Student: I'd like to understand what makes a nanobody suit the target UPF0235 protein FE048_03085, from Thermoplasmata. Which surface does the binder cover? These are the sequences, with residues numbered sequentially along each chain.
Target: MEGAIEGKGAKTIVHIKVRAGSKENKFPSGYDEWRKRICIDVASLPKEGKANKETISILKTFFGRDVVLLYGGKSREKDVIIDMEKNEVLKKIKDGL
Starting nanobody: QVQLQESGGGLVQAGGSLRLSCAASGTIFNFNIMGWYRQAPGKEREFVATIYGTTITEYADSVKGRFTISRDNAKNTVYLQMNSLKPEDTAVYYCAVPRGRGGLDNLEPLYWGQGTQVTVSS

Predicted complex (target, then binder):
Amino acid sequence: MEGAIEGKGAKTIVHIKVRAGSKENKFPSGYDEWRKRICIDVASLPKEGKANKETISILKTFFGRDVVLLYGGKSREKDVIIDMEKNEVLKKIKDGL
Amino acid sequence: QVQLQESGGGLVQAGGSLRLSCAASGTIFNFNIMGWYRQAPGKEREFVATIYGTTITEYADSVKGRFTISRDNAKNTVYLQMNSLKPEDTAVYYCAVPRGRGGLDNLEPLYWGQGTQVTVSS
Repeated sequence: MEGAIEGKGAKTIVHIKVRAGSKENKFPSGYDEWRKRICIDVASLPKEGKANKETISILKTFFGRDVVLLYGGKSREKDVIIDMEKNEVLKKIKDGL
Repeated sequence: QVQLQESGGGLVQAGGSLRLSCAASGTIFNFNIMGWYRQAPGKEREFVATIYGTTITEYADSVKGRFTISRDNAKNTVYLQMNSLKPEDTAVYYCAVPRGRGGLDNLEPLYWGQGTQVTVSS
């Protein structure tokens, strides 16, 4: 779990794996132990940034904080930065699993 | 190629304000990360501020509460509003963006502009 989360001062980077075209939006929807990424299910199809926008929206709602996509715009493996401390991020994700 | 052009530097009295601008153009890997560094005479270049997207910001302790980084989404332009300037803020200020995929912090390769001189007199 900690392998998917990096502290950056008062901010946190989270490594996620997106499952686009899912039957419903869900975060967290699991943990990929092999890739060390927290899973998110996104109903939008993986096309033209629609899944990216929905991913960010789901994460903003879940954390109640600003979220910015840093890397992985064309990939299901994405990195985001969250305006929240690492320990608080970890607790929220654990509580949601 | 990436081009970064800083402007807005100058001479100002202590307690004064300046606003720096940086326009970024060219093929850049990630415009969602832009920042400012500075280098005073005889010192190493040091971190000042970073903005992620338009809303998430990070500041060096020495400038917190006095400097504000912001960004114009439409023009890939980043700004640094510098208030309550001190002689210690005298430096060449450089705009920076990541060179590649891993350029998230001070340990990663960055593209730099030519810099703009800020001089704060007592």

Tutor: It covers a patch made mostly of strands. The middle is greasy, with the target's Ile13, Val67, Val68, Leu69, Leu70, Ile81 and Ile82, and Tyr71 stands at one side. Charges surround it: Lys8, Lys11 and Arg37 are positive, while Asp66, Glu77, Asp79 and Asp83 are negative.

In the starting nanobody, CDR1 uses the side chains of Asn30 and Asn32 to hydrogen-bond to the target's backbone at Leu70 and Leu69, and Ile33 rests on Leu70 and Tyr71. In CDR2, Tyr52 covers Leu70 and Ile81, and Ile56 lies between Lys11, Asp66, Val67, Val68, Ile81 and Asp83. CDR3 reaches Tyr71 and places Asp105 in a salt bridge with Lys8. Every structure here, and every gain, loss or tie, is a computed estimate, not a measurement, so real binding remains unknown.

Student: Then the starting design is the current lead. What does Ile56Tyr/Gly102Tyr do? One residue is in the greasy part of CDR2, and the other is a CDR3 glycine with no steady target contact.

Tutor: This candidate ranks far lower, and the lead stays as it is. Ile56 had a broad set of contacts, but the model gives no trustworthy placement for the new pair. Tyrosine is bulkier and more polar than isoleucine, which may suit that site poorly, though either replacement could be responsible.

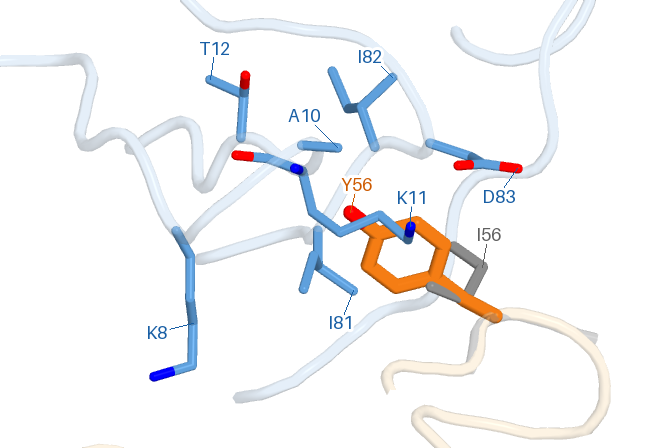
Ile56Tyr laid onto the earlier design's pose, with the old side chain gray, the new one orange, and target residues including Lys11, Ile81 and Asp83 blue. These views use one predicted model apiece and draw its polar contacts as dashes; the description keeps to bonds found in a majority of the models.

Student: And Ile56Pro, by itself?

Tutor: It is strongly disfavored by the calculation and isn't kept. Ile56 touches Lys11, Asp66, Val67, Val68, Ile81 and Asp83; with proline, no reliable pose emerges. Proline is smaller and makes the backbone rigid, so it probably can't fill the same space. This time the replacement stands alone, so the drop belongs to it.

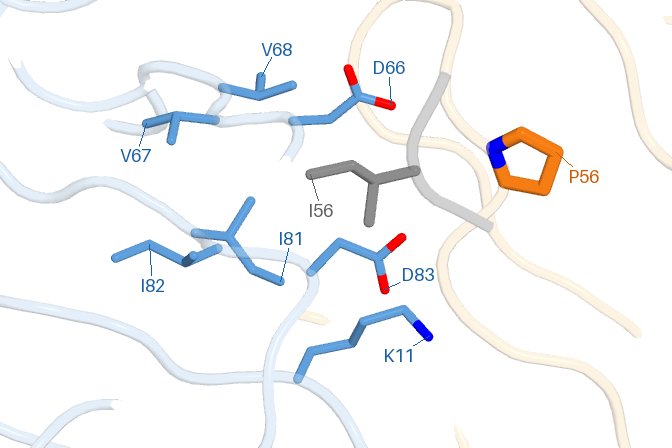
Ile56Pro laid onto the earlier design's pose, near the target's Lys11, Asp66, Val67, Val68 and Ile81.

Student: Now CDR3. Gly103 offers only a backbone hydrogen bond to the target's Tyr71. What about Gly103Leu?

Tutor: Predicted affinity increases plainly, and Gly103Leu is carried forward in the new current lead. Leu103 now lies against the target's Lys8, in place of the old backbone bond. Nearby, Gly102 takes up a backbone hydrogen bond to Tyr71, and Glu58 forms a salt bridge with Lys8. Ile56 loses its touch on Val67. A likely reason for the gain is that leucine supplies a greasy side chain where glycine has none.

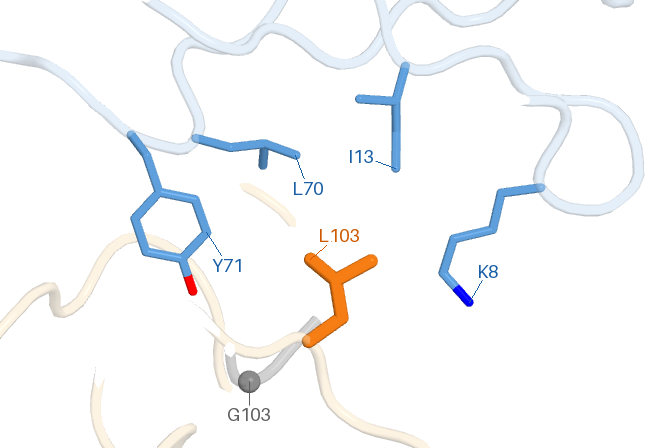
Gly103Leu beside the target's Lys8, Ile13, Leu70 and Tyr71.

Student: On that lead, how does Ile56Pro/Pro98Tyr fare? Pro98 is in CDR3 and only grazes Tyr71.

Tutor: It falls far below the lead and is dropped. Ile56 still covers Lys11, Asp66, Val68, Ile81 and Asp83 in the lead, whereas the candidate has no dependable placement. Ile56Pro alone already did badly on the starting design, so it may well be enough to explain this. What Pro98Tyr adds can't be separated out.

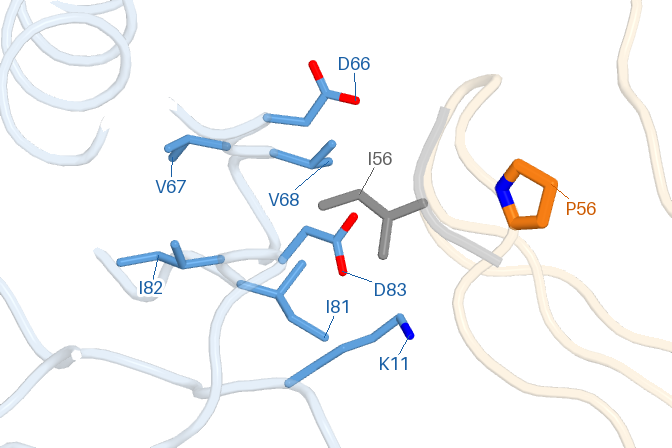
Ile56Pro laid onto the earlier design's pose, with the target's Lys11, Asp66, Val68, Ile81 and Asp83.

Student: Consider Tyr52Ile/Pro98Ile. Tyr52 is the CDR2 residue lying over Leu70 and Ile81.

Tutor: Predicted binding is much weaker, so the lead is unchanged. Neither new side chain has a confidently modelled position. Isoleucine is greasy but lacks tyrosine's ring and hydroxyl, which may leave Leu70 and Ile81 less well covered. Pro98 changed too, so the blame is shared.

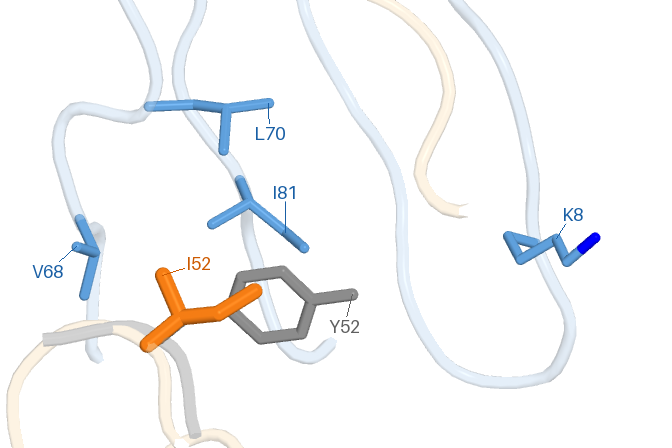
Tyr52Ile near the target's Lys8, Val68, Leu70 and Ile81.

Student: Tyr52Phe/Gly53Ala keeps the ring at position 52 and adds only a methyl group to the neighboring glycine. Where does it land?

Tutor: Far lower than the lead, which stands. Tyr52 had its place on Leu70 and Ile81, and Gly53 only brushed Val68; the candidate gives no pose worth trusting. Phenylalanine lacks the hydroxyl, and alanine takes more room than glycine. Either difference might matter, and the pair doesn't tell us which.

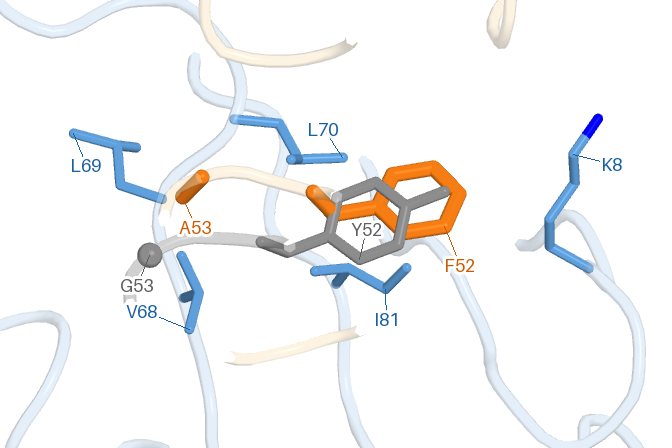
Tyr52Phe/Gly53Ala near the target's Val68, Leu69, Leu70 and Ile81.

Student: What about Thr55Pro/Arg101Lys? Thr55 lightly touches Asp66 and Val68 from CDR2, while Arg101 in CDR3 packs against Tyr71 and hydrogen-bonds to it through its backbone.

Tutor: The calculation disfavors it heavily, and it isn't carried forward. No settled arrangement is predicted for either new residue. Lysine keeps the positive charge, so charge loss can't be the cause. Proline's rigidity in CDR2 is one possibility, but the two replacements remain entangled.

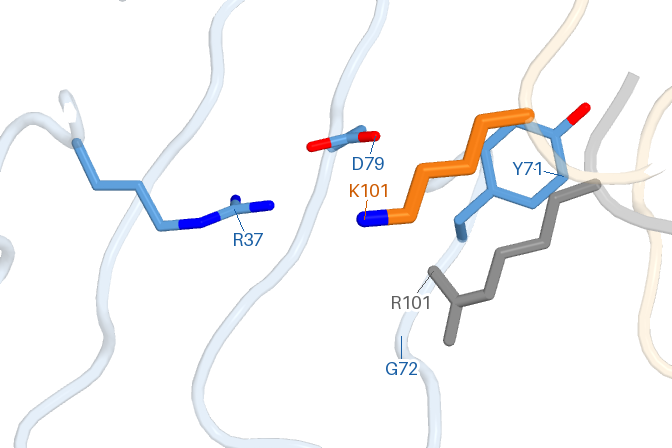
Arg101Lys near the target's Arg37, Tyr71, Gly72 and Asp79.

Student: Back to position 52, alone this time: Tyr52Lys?

Tutor: This candidate drops a long way, and Tyr52 stays. The tyrosine's packing on Leu70 and Ile81 gives way to a model without a credible pose. A charged side chain is probably a poor match for those two greasy residues, and Lys8 and Lys11 nearby are positive as well.

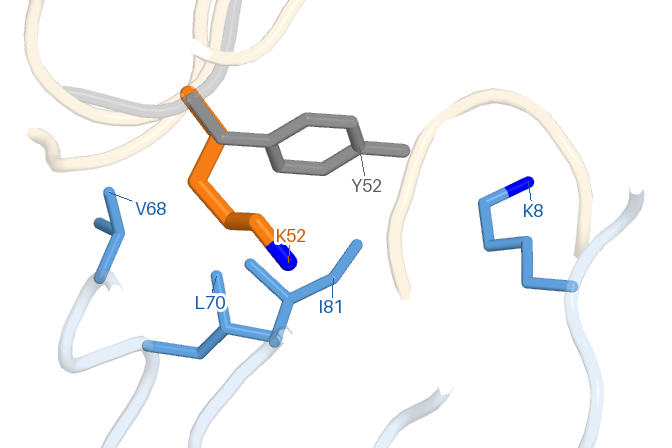
Tyr52Lys laid onto the earlier design's pose, near the target's Lys8, Val68, Leu70 and Ile81.

Student: And Ile56Thr, which is similar in shape to isoleucine but shorter and more polar?

Tutor: Predicted affinity decreases sharply, so Ile56 is retained. Its contacts with Lys11, Asp66, Val68, Ile81 and Asp83 have no confident counterpart in the threonine model. Threonine offers less greasy surface, a plausible reason for the fall. As a single replacement, it shows that the site is sensitive.

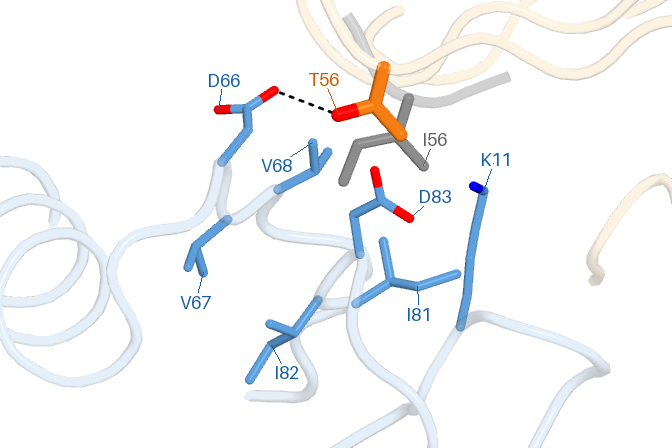
Ile56Thr near the target's Lys11, Asp66, Val67, Val68, Ile81 and Asp83.

Student: Does Tyr52His/Gly102Ile do any better or worse? Gly102 now has that backbone hydrogen bond to Tyr71.

Tutor: Much worse by prediction, and the lead holds. Tyr52's packing and Gly102's backbone bond both belong to the old pose, and no reliable new one replaces it. Histidine is smaller and more polar than tyrosine, so it may cover Leu70 and Ile81 less well. The bulk added at position 102 could be just as important.

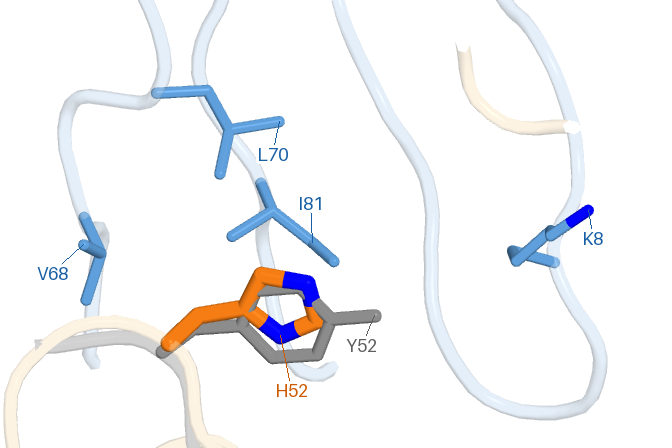
Tyr52His near the target's Lys8, Val68, Leu70 and Ile81.

Student: Arg101Leu isolates position 101. What happens?

Tutor: It ranks lower, though without the collapse seen in some candidates, and Arg101 remains. Leu101 still packs on Tyr71 and still makes the backbone hydrogen bond to it. The listed contacts therefore don't explain the loss. Arginine's positive charge is gone, which may count, but that is only a guess.

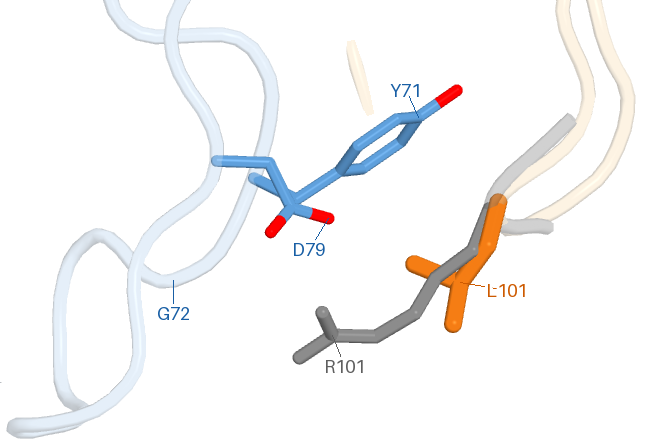
Arg101Leu beside the target's Tyr71, Gly72 and Asp79.

Student: Tyr52Met puts a long, flexible, greasy side chain over Leu70 and Ile81. How is it judged?

Tutor: Predicted binding is weaker, by a plain margin, and the replacement is left out. Met52 does pack on Leu70 and Ile81, as tyrosine did. The changes are around it: Ile56 loses Asp83, Arg101 loses its backbone bond to Tyr71, and Glu58 swaps its salt bridge from Lys8 to Lys11. Perhaps methionine, lacking the aromatic ring, supports its neighbors less well.

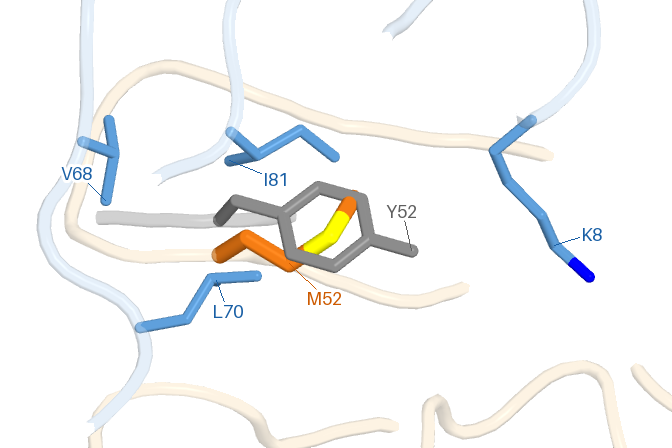
Tyr52Met near the target's Lys8, Val68, Leu70 and Ile81.

Student: Gly53Ser, then, on its own. Gly53 barely reaches Val68.

Tutor: It sinks far below the lead and isn't adopted. Ser53 does gain a hydrogen bond to the target's Asp66, but the whole pose shifts. Asn30 and Asn32 lose their hydrogen bonds to the backbone of Leu70 and Leu69, and Ile33 leaves Tyr71. Arg101 picks up a salt bridge with Glu6 and packs on Asp79, while Leu104 meets Lys8. Those gains don't appear to make up for the lost CDR1 contacts.

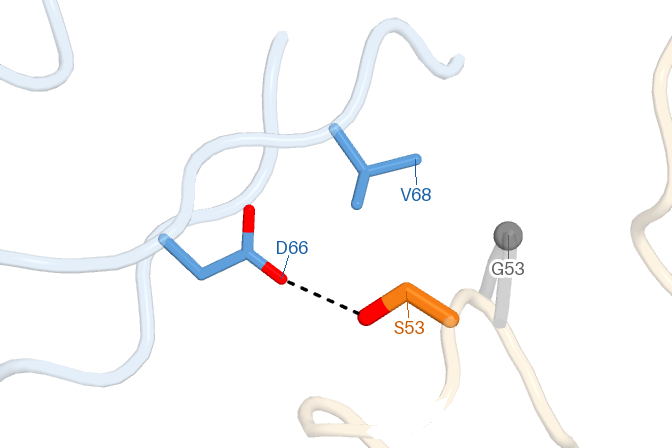
Gly53Ser near the target's Asp66 and Val68.

Student: CDR1 next. Asn30 bonds to the backbone of Leu70 and packs on Tyr71. What does Asn30Ser do?

Tutor: It comes out level with the lead, so it isn't carried forward. Ser30 is shorter and keeps only a faint touch on Leu70. Losing Asn30's contacts at so little predicted cost suggests that they contribute little.

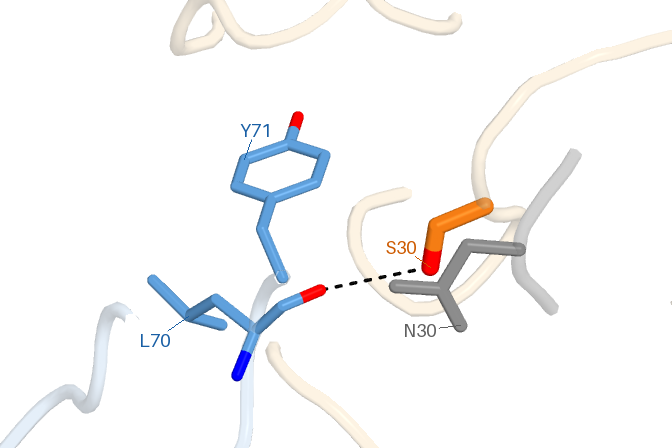
Asn30Ser near the target's Leu70 and Tyr71.

Student: And Asn30Lys/Pro109Ala? Pro109 is in CDR3, away from any steady target contact.

Tutor: This one ranks higher by a plain margin, and both replacements enter the new current lead. The contacts don't say why. Lys30 has no steady contact with the target, neither does Ala109, and Arg101 even loses its backbone hydrogen bond to Tyr71. Nor can the benefit be assigned to one replacement over the other.

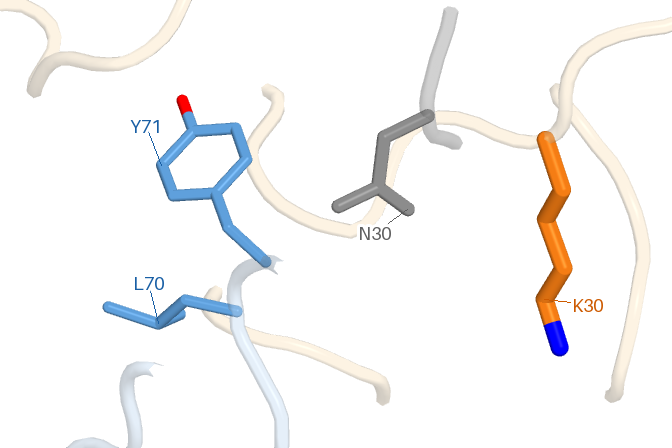
Asn30Lys near the target's Leu70 and Tyr71.

Student: With that lead, what of Gly53Ser/Asp105Asn? Asp105 now only grazes Lys8.

Tutor: It is placed far lower, and neither replacement is kept. The model finds no convincing pose. Gly53Ser alone was already badly disfavored on the previous lead, so it could account for much of this. Asparagine also removes a negative charge facing Lys8, but its share is unknown.

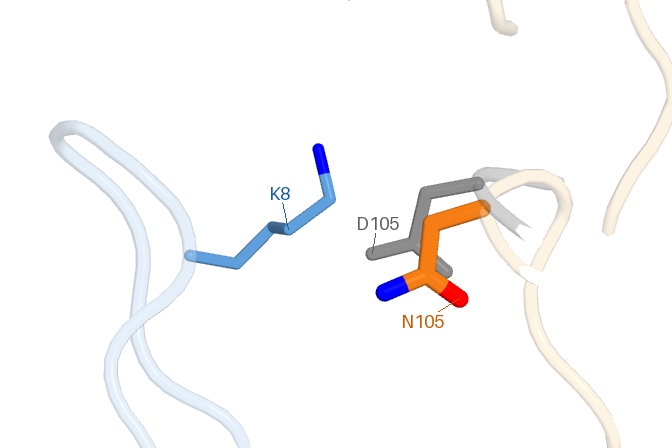
Asp105Asn laid onto the earlier design's pose, facing the target's Lys8.

Student: Try a larger ring: Tyr52Trp/Gly100Asn. Gly100 hydrogen-bonds to Tyr71 through its backbone.

Tutor: Predicted affinity decreases greatly, and the lead is untouched. Yet Trp52 covers Leu70 and Ile81 and adds Lys11, Asn100 keeps the backbone bond, and Asp105 gains a salt bridge with Lys8. Against that, Ile56 loses Asp83 and Glu58 loses its salt bridge with Lys8. Those exchanges don't clearly explain so large a fall, and the pair can't be split.

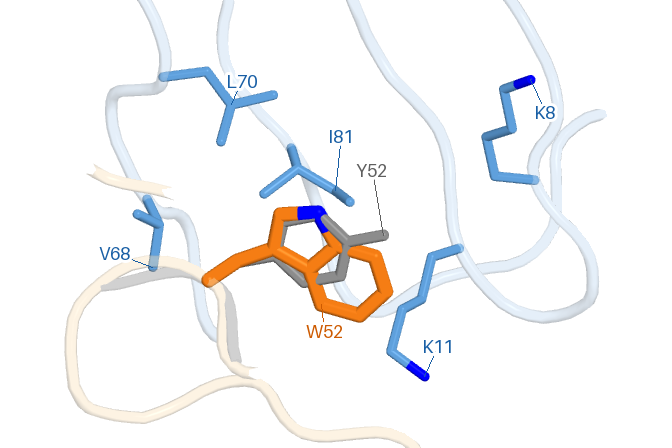
Tyr52Trp near the target's Lys8, Lys11, Val68, Leu70 and Ile81.

Student: How about Tyr52Leu/Ile56Val, which trims both of the main CDR2 side chains?

Tutor: The candidate ranks far below the lead, which keeps Tyr52 and Ile56. The two residues cover Leu70, Ile81 and the surrounding patch, but their replacements have no well-supported position. Both new side chains are greasy yet smaller, so poorer filling of the surface is a fair inference. Which one hurts more is unresolved.

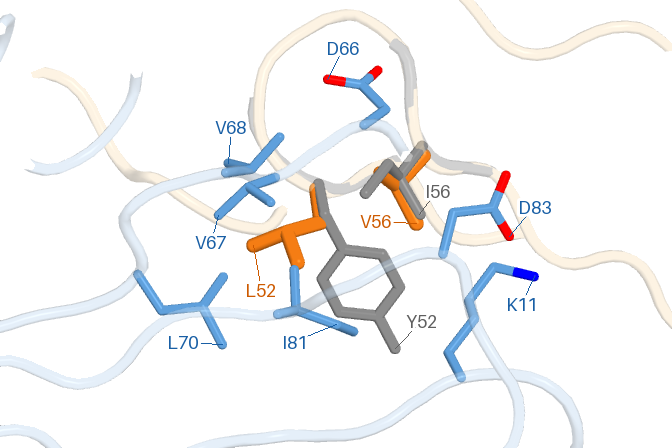
Tyr52Leu/Ile56Val laid onto the earlier design's pose, near the target's Lys11, Val68, Leu70 and Ile81.

Student: And Ile56Met, which stays greasy but is longer and more flexible?

Tutor: It is favored by the calculation, by a plain margin, and Ile56Met joins the lead. Met56 keeps Lys11, Asp66, Val68, Ile81 and Asp83, and also reaches Val67 and Ile82. Tyr52 now packs on Lys11 too. The extra length probably lets methionine cover more of the greasy surface.

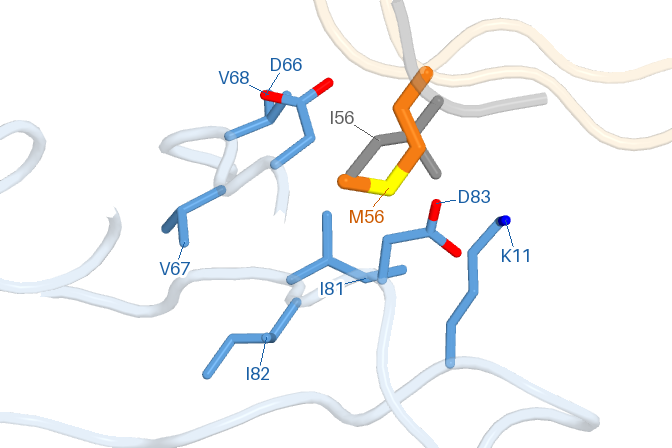
Ile56Met among the target's Lys11, Asp66, Val67, Val68, Ile81, Ile82 and Asp83.

Student: If the replacements end there, which design is best overall?

Tutor: The lead we have just reached, which carries Asn30Lys, Ile56Met, Gly103Leu and Pro109Ala. It ranks far higher than the starting design, and its interface is modelled with confidence.
Final nanobody: QVQLQESGGGLVQAGGSLRLSCAASGTIFKFNIMGWYRQAPGKEREFVATIYGTTMTEYADSVKGRFTISRDNAKNTVYLQMNSLKPEDTAVYYCAVPRGRGLLDNLEALYWGQGTQVTVSS

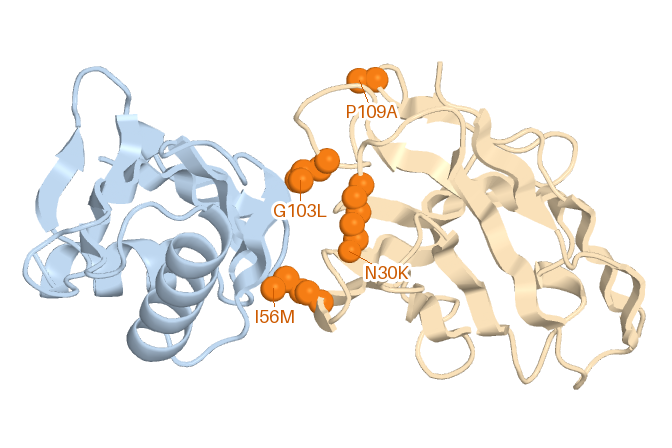
The whole final complex, with the target pale blue, the binder pale orange, and the side chains that differ from the start, at positions 30, 56, 103 and 109, as orange spheres.

Student: So what does this target want from a binder?

Tutor: Above all, the predictions favor a well-filled CDR2. Position 52 calls for tyrosine over Leu70 and Ile81: every replacement ranks lower, although only lysine and methionine were tried there alone. Position 56 favors a long, flexible, greasy side chain. Methionine gains, while proline and threonine, each tested singly, fall far. Position 53 is best left as glycine, since serine alone shifts the pose; alanine there was never isolated.

In CDR3, leucine at 103 is favored against Lys8 and Ile13. Arginine is preferred to leucine at 101, where it packs on Tyr71 and pairs with Asp79 in the final model, despite the like charge of Arg37 nearby. Gly100 and Gly102 offer backbone hydrogen bonds to Tyr71, but replacements there came only in pairs, so their need for glycine is unproven. Acidic Glu58 and Asp105 suit the Lys8 side; Glu58 was never varied, and Asp105 never alone.

In CDR1, Asn32 bonds to the backbone of Leu69 and Leu70, and Ile33 packs on Leu70 and Tyr71. Both look worth keeping, though neither was tested. Position 30 is more tolerant: serine is neutral, and lysine appears only in a gain shared with Pro109Ala.

What the predictions advise against is proline at 56, a charge at 52, and added bulk at 53. They also warn against judging by a single new contact: Ser53 wins a hydrogen bond to Asp66, and the design still falls far.